The target is a cysteine-rich CPCC domain-containing protein from a Clostridiales bacterium: MNIGIECPVCGRDKFEDFSDLDSCSVCGWKINVVQYDDHDYSNGNNALSVNECKLEWSLLNNEKTKDTAQKLKSEFTEAMHGLRREFREKGRIKSGMTCDEIRQREIKEREGYVERLEELNKA

Our starting design is a minibinder of 91 residues: KMTLKEFMEKNEEARELLEELKEIVKESGDEELMEILEEFLEANDLKEFRDVFSIFVEYLIEAGLLTKKQIKELYKVYRDYMDEQEEEEAA

Predicted complex (target, then binder):
Amino acid sequence: MNIGIECPVCGRDKFEDFSDLDSCSVCGWKINVVQYDDHDYSNGNNALSVNECKLEWSLLNNEKTKDTAQKLKSEFTEAMHGLRREFREKGRIKSGMTCDEIRQREIKEREGYVERLEELNKA
Amino acid sequence: KMTLKEFMEKNEEARELLEELKEIVKESGDEELMEILEEFLEANDLKEFRDVFSIFVEYLIEAGLLTKKQIKELYKVYRDYMDEQEEEEAA
Repeated sequence: MNIGIECPVCGRDKFEDFSDLDSCSVCGWKINVVQYDDHDYSNGNNALSVNECKLEWSLLNNEKTKDTAQKLKSEFTEAMHGLRREFREKGRIKSGMTCDEIRQREIKEREGYVERLEELNKA
Repeated sequence: KMTLKEFMEKNEEARELLEELKEIVKESGDEELMEILEEFLEANDLKEFRDVFSIFVEYLIEAGLLTKKQIKELYKVYRDYMDEQEEEEAA
């Protein structure tokens, strides 16, 4: 019997409990209690909410959209990595950016990415 | 409204976790992380609390500063605090 927390994005893997630091082996979702309890909450250790991840996952697994979705995801991932690298390189950057400023830039990147996914989904 | 700090100070297990978090932040020497901790402890609006909790916990996890036990305890505190706030709104 597999007693665990089912991945809310794909439903195809289970976490041992909320302290499990591994990502879902199928879709890559990282367990987060805030996002698990509120499927519309963005900006946890998954930048996308559970519902946004479901949209992304469906597009990545649709033959008509998967190539474009992967390109969009790669661009988004690179942008987010760039923001995190900037933040880490200066040891939390004592100068030009606060945690709030980094968060606002991450929100803008997420919103743009989600908008592109929604447009792709309509096509 | 009860702040997260006040909530954690009310019971022994949560209080112990709070002291562990303060020590972790102090030992890090990271002034930005100290500012995040202060925001975390003084949050008194549920939207603000979830945002600051997510930032704080994410930061500590990415830095490798939390044990699995501490992560589990912290998420339990999150859920207990959210449940208490819901009860206060219903009363």

The site centres on a target helix carrying V33, V34 and D37. Target loops supply D17, F18 and S19 on one side, and D38, Y41 and N45 on the other, so we have hydrophobic surface bordered by acids. The binder meets it mainly through its fourth and fifth helices.

All the structures and effects here are a model's predictions, plausible but untested by experiment. We compare each variant with the baseline, the best design so far.

Consider first K72E with Y75F, a pair that tends to worsen predicted binding. On the binder's fifth helix, K72 forms a salt bridge with target D17, and Y75 rests against target F18 and V33. The variant cannot be placed reliably, so its contacts are unknown. A glutamate facing D17 would plausibly be repelled, but we cannot separate that from the loss of the tyrosine hydroxyl.

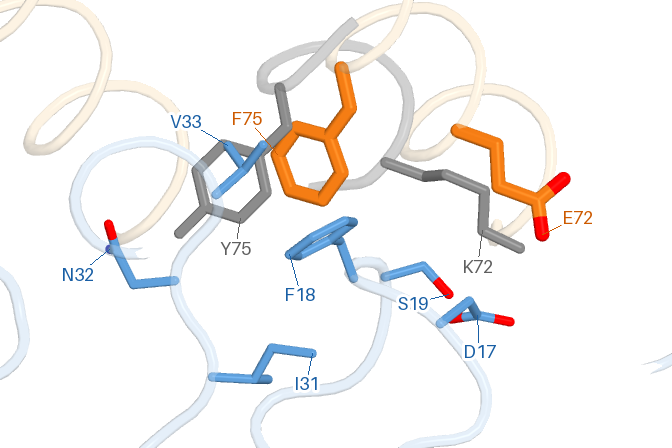
Y75F and K72E near target D17, F18 and V33, with old side chains in gray, new ones in orange and target residues in blue. In every panel, a dashed line is a polar contact in that particular model; a bond that most other predictions lack is treated as absent in the text.

Our model suggests that S54R with K68R greatly hinders recognition of the target. In the baseline, S54 on the fourth helix hydrogen-bonds to target Y41, while K68 on the fifth only grazes target S19. No trustworthy arrangement emerges for the variant. Arginine may be too bulky for the space serine occupies, though either replacement could be responsible.

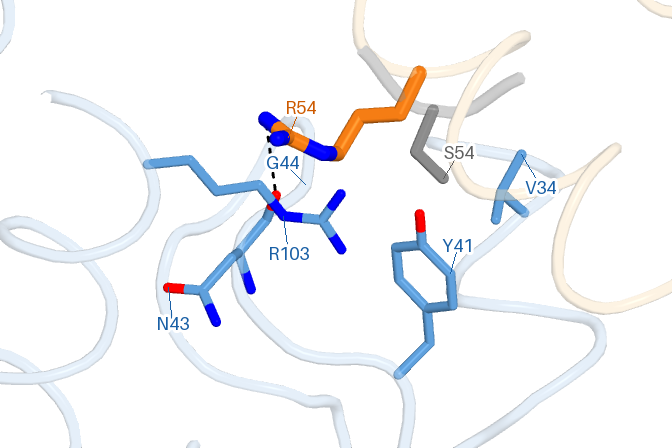
S54R beside target V34, Y41 and G44.

In silico, the K68L variant's affinity falls far below the baseline's. Leucine removes a positive charge near an acidic site, and the model no longer settles on a binding mode. Yet the lysine makes only glancing contact with target S19, so the contacts do not explain a loss this large.

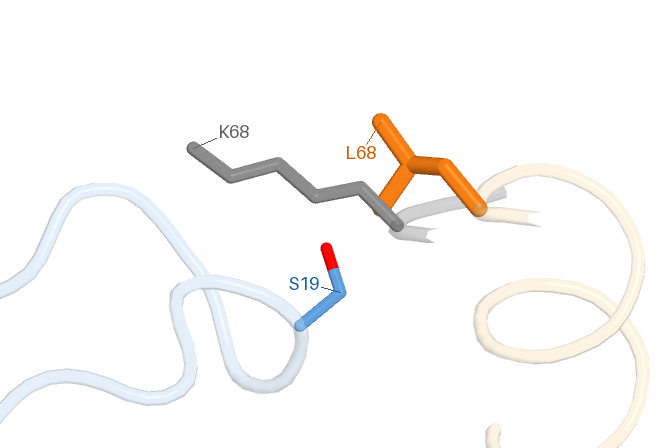
K68L next to target S19.

When we assess R79V, the variant is predicted to bind less strongly than the baseline. On the fifth helix, R79 lies against target F18 and V33 while its charged tip pairs with target D37. The variant's placement is uncertain, but a short, neutral valine cannot form that salt bridge, which probably contributes. We still have the starting design as our baseline.

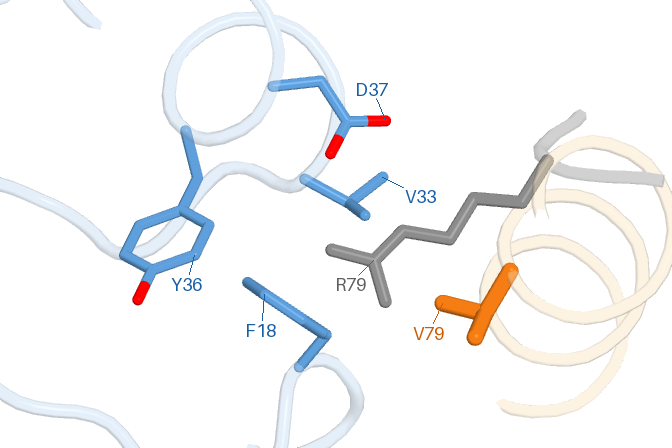
R79V among target F18, V33, Y36 and D37.

Consider R50K with S54V, both on the fourth helix, which together tend to improve modelled binding. Lysine keeps the arginine's salt bridge to target D38 and its contacts with Y41, and also reaches target V34. Valine trades the serine's hydrogen bond for packing against target V34, Y41 and G44. Elsewhere, binder K68 gains a salt bridge to target D20. A compact hydrophobic side chain seems to suit the surface facing position 54, although the credit belongs to the pair. We carry both forward.

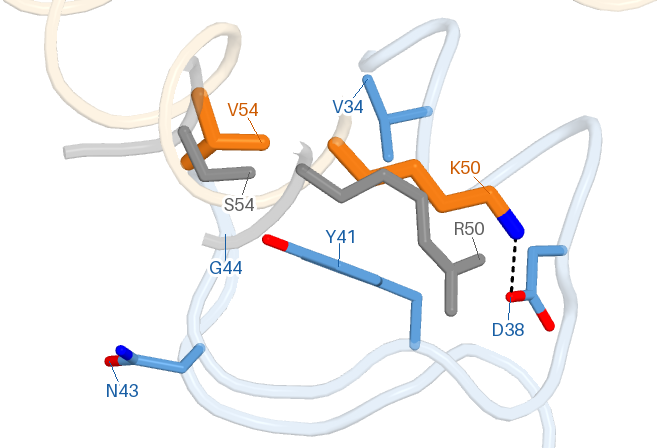
S54V and R50K with target V34, D38, Y41 and G44.

The model suggests that Y75V enhances recognition of the target. Valine touches target F18 and V33 just as tyrosine does, and binder F53 now reaches V33 too. The gain comes even though binder I61 leaves target L21 and K68 gives up its new salt bridge. Perhaps the smaller side chain lets the binder settle more snugly around the target helix. Y75V joins the baseline.

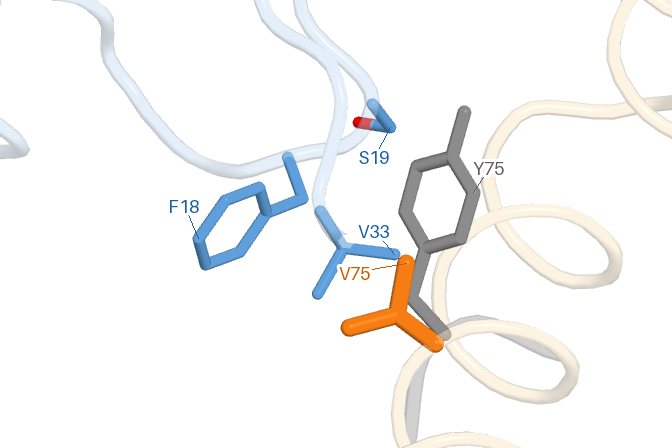
Y75V facing target F18, S19 and V33.

In silico, the affinity of the variant with F53L and R79Y drops steeply. Binder F53 covers target V33 and V34, whereas leucine scarcely reaches V34. Tyrosine at 79 keeps the packing on target F18 and V33 but offers D37 a hydrogen bond in place of a salt bridge. Binder Y78 also engages D37, while E58 loses a hydrogen bond to target N32. Thinner hydrophobic cover and the missing charge pair could both be costly.

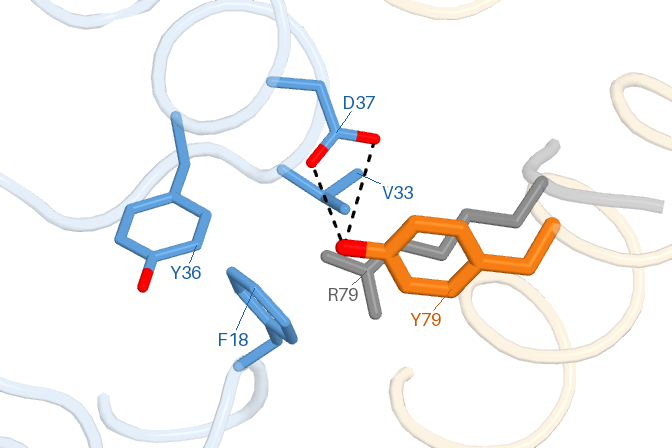
R79Y alongside target F18, V33, Y36 and D37.

Next we assess K50E with E62L, and this variant is expected to bind far less strongly than the baseline. Glutamate at 50 still lies against target V34 and Y41, but it puts a negative charge beside D38, the lysine's former partner. Leucine at 62 loses a faint contact with target N45. The binder shifts, and its F53 and E58 lose contacts. Repulsion from D38 is the likeliest cause, though it is not tested alone.

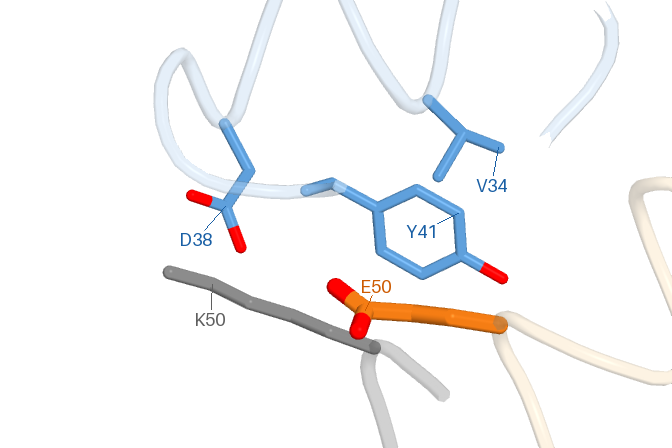
K50E near target V34, D38 and Y41.

Consider I71R, which tends to leave predicted binding alone. On the fifth helix, isoleucine rests on target S19. Arginine keeps that contact, adds a hydrogen bond to the S19 backbone and reaches target L21. Meanwhile, binder F53 slips off target V33 and E58 loses its bond to target N32, so gains and losses may cancel. We keep the isoleucine.

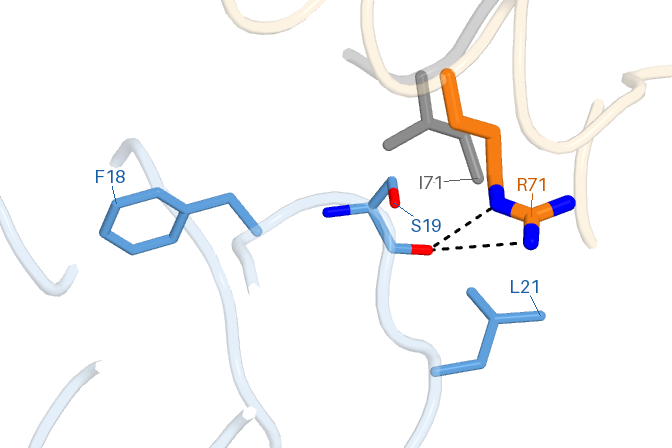
I71R beside target F18, S19 and L21.

Our model suggests that T3V with L46K improves recognition of the target. Position 3 lies in a binder loop and position 46 on the fourth helix, and neither has a lasting target contact before or after. Elsewhere, binder E32 gains packing against target R92, and E58 loses its bond to target N32. The contacts offer no clear explanation, and the effect may be indirect. Both replacements enter the baseline.

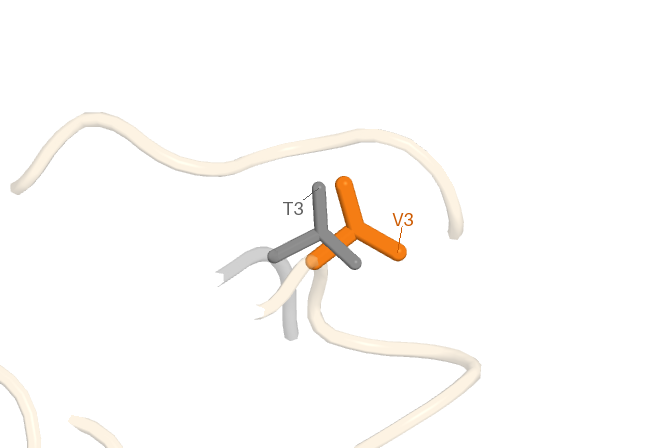
T3V, with no target residue close enough to draw.

In silico, K10Q with K26A gives an affinity on par with the baseline's. These positions, on the binder's first and second helices, stay clear of the target in both designs, which may be why their charges are dispensable. The packing of binder E32 on target R92 disappears at no evident cost. The baseline stands.

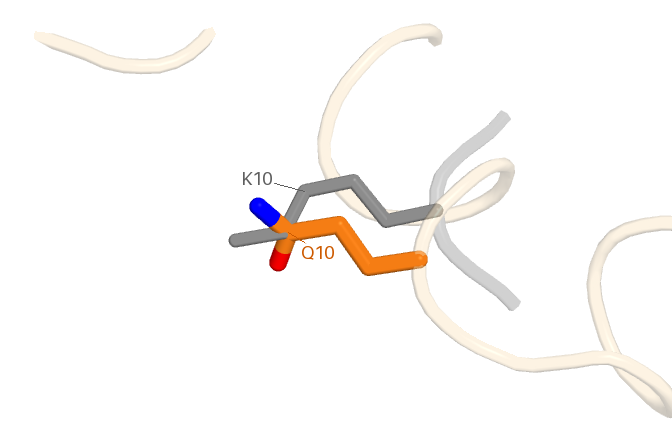
K10Q, with no target residue within drawing range.

Assessed for binding, the variant with E32S and I36Y is predicted to hold about as strongly as the baseline. On the third helix, E32 makes a salt bridge to target R92 and a hydrogen bond to the backbone of target I93, and serine gives up both. Position 36 merely goes from brushing target R92 to brushing C99. Even well-matched polar contacts can apparently contribute little at this edge. We adopt neither replacement.

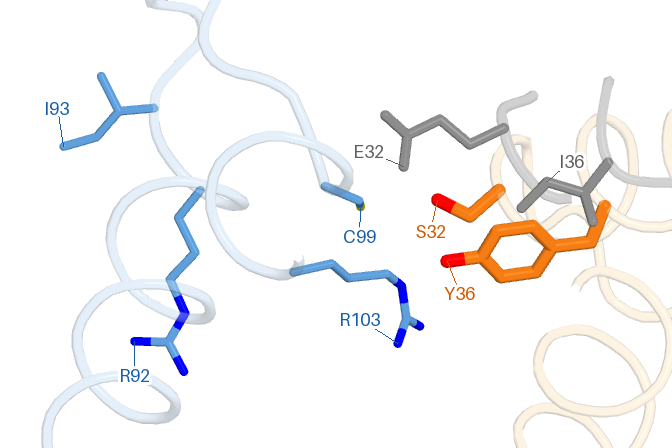
E32S and I36Y with target R92, I93 and C99.

Now consider D51E with K72M, which tends to make little difference to computed binding. The longer glutamate at 51 loses the hydrogen bond to target Y41. Methionine at 72 cannot form the salt bridge to target D17, but lies along D17, F18 and S19. That packing may compensate, suggesting that a positive charge is not essential here. The baseline is unchanged.

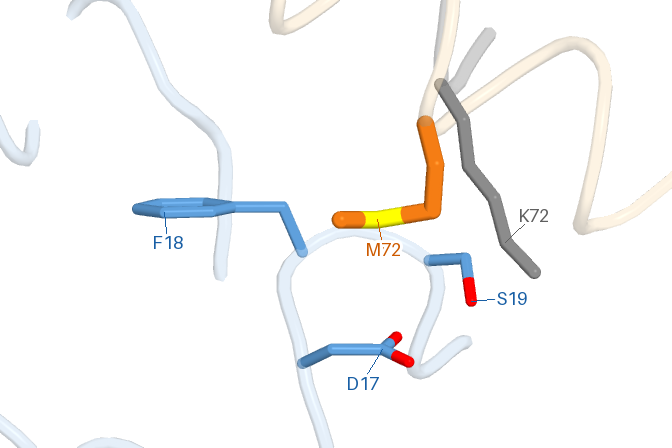
K72M against target D17, F18 and S19.

The model suggests that E6D has no appreciable effect on recognition. This replacement shortens an acidic side chain on the binder's first helix, and neither version steadily touches the target. Binder E32 again loses its packing on target R92 without apparent consequence. We retain E6.

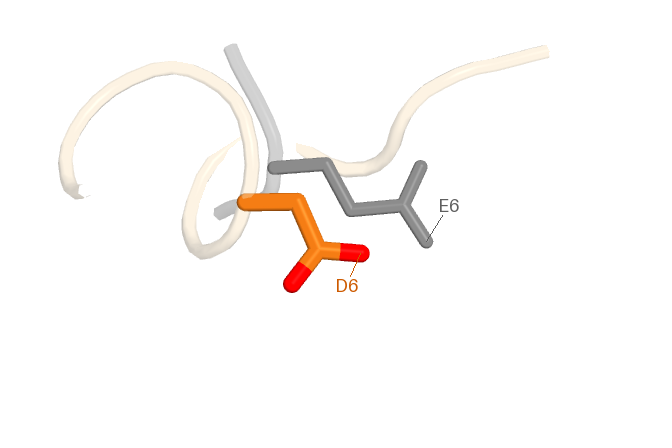
E6D, with no target residue near enough to appear.

In silico, the variant with E62K and V75F declines in affinity. Lysine at 62 loses the light touch on target N45. Phenylalanine at 75 contacts target F18, S19 and V33, but binder F53 loses V33, and several new contacts elsewhere bring no net benefit. This looks like Y75V in reverse: a ring at 75 may keep F53 away from the target helix.

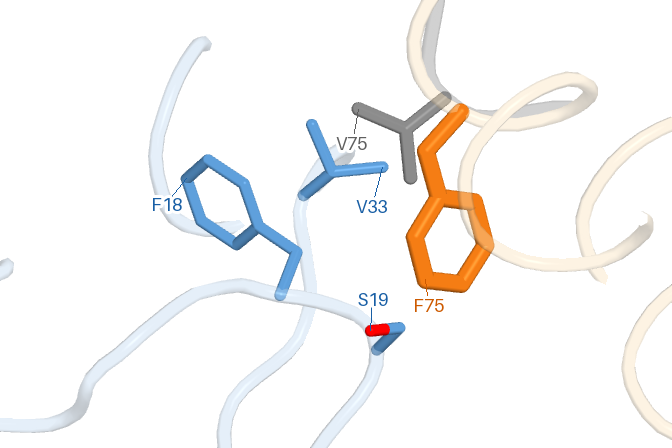
V75F facing target F18, S19 and V33.

We then assess E58G with E62K, and the variant binds about as strongly as the baseline in the model. Both fourth-helix positions lose contact with target N45, so that contact appears to matter little. Because E62K is tolerated here, V75F becomes the likelier cause of the previous decline. We carry neither replacement forward.

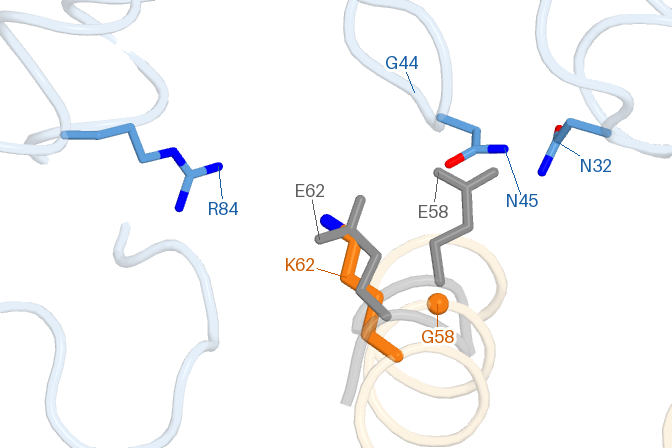
E58G and E62K near target N32, G44, N45 and R84.

Consider I36V with K50Q, which tends to leave predicted binding where it is. Valine at 36 picks up target M97. Glutamine at 50 loses target V34, stays against Y41 and exchanges the D38 salt bridge for a hydrogen bond. Taken with K50E, this suggests that D38 accepts a neutral hydrogen-bond donor much more readily than another acid. The baseline stays.

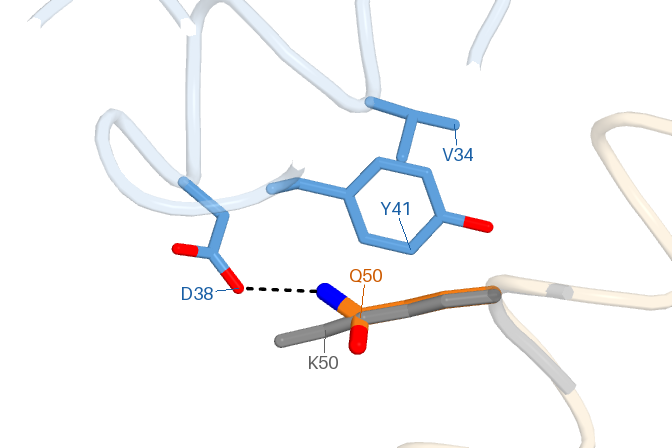
K50Q beside target V34, D38 and Y41.

Our model suggests that K47Q leaves recognition essentially unaffected. Lysine at this fourth-helix position has no persistent target contact, and glutamine only skims target Y41. The binder shifts, bringing its Y59 onto target M97 while E32 loses packing on target R92, apparently an even exchange. We keep K47.

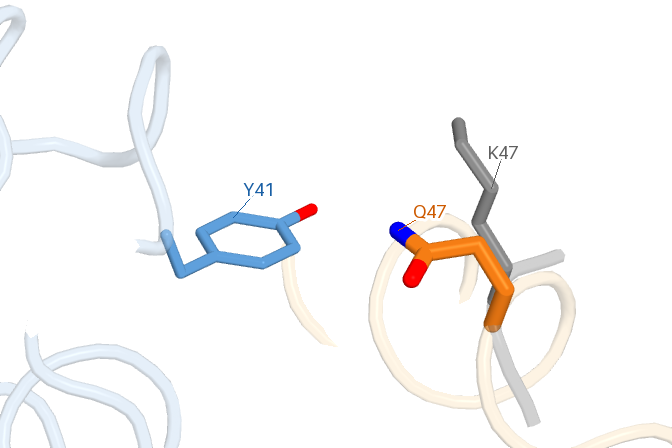
K47Q near target Y41.

In silico, the K72R variant's affinity is level with the baseline's. Arginine preserves the salt bridge to target D17 and leans on that residue instead of S19. With the same charge pairing, the larger side chain seems to add nothing, and the lysine stays.

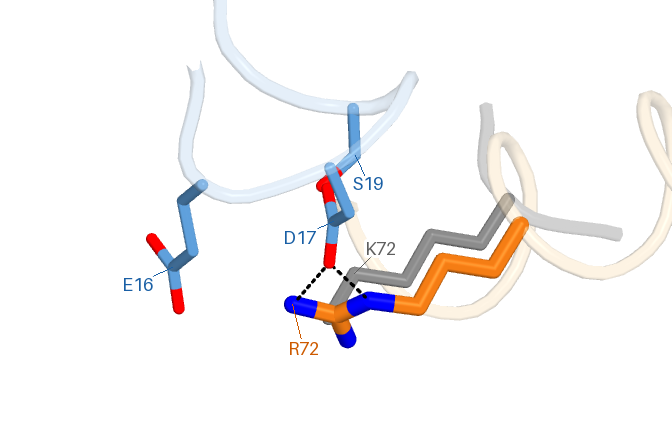
K72R with target E16, D17 and S19.

The best design overall therefore carries T3V, L46K, R50K, S54V and Y75V. It is predicted to bind far better than the starting design, with a confidently modelled interface.

Here is its sequence: KMVLKEFMEKNEEARELLEELKEIVKESGDEELMEILEEFLEANDKKEFKDVFVIFVEYLIEAGLLTKKQIKELVKVYRDYMDEQEEEEAA

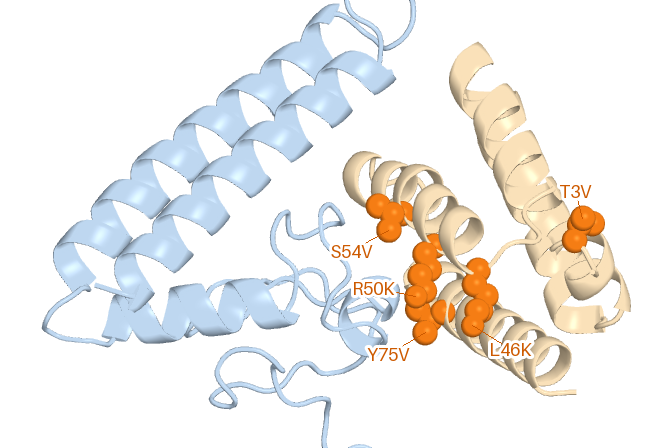
The whole final complex, with the target in pale blue, the binder in pale orange and side chains that differ from the start as orange spheres.

So what does this target want from a binder? The predictions favor close hydrophobic packing over target F18, V33, V34 and Y41. The binder provides it with aromatic rings at 53 and 78 and compact valines at 54 and 75, although only the valine at 75 is tested alone. Around that core, they favor partners for the target's acids: arginine at 79 for D37, lysine or a neutral donor at 50 for D38, and lysine or arginine at 72 for D17, where methionine also appears acceptable. They also favor keeping binder K68 and the pair V3 and K46, for reasons the contacts leave open. Binder positions 32, 58 and 62 seem more forgiving.

The predictions argue against shortening R79 to valine, putting leucine at 68 or returning a ring to 75. With less certainty, since these replacements come paired with others, they also argue against an acid at 50 or 72, arginine at 54 or 68, tyrosine at 79 and the loss of the ring at 53.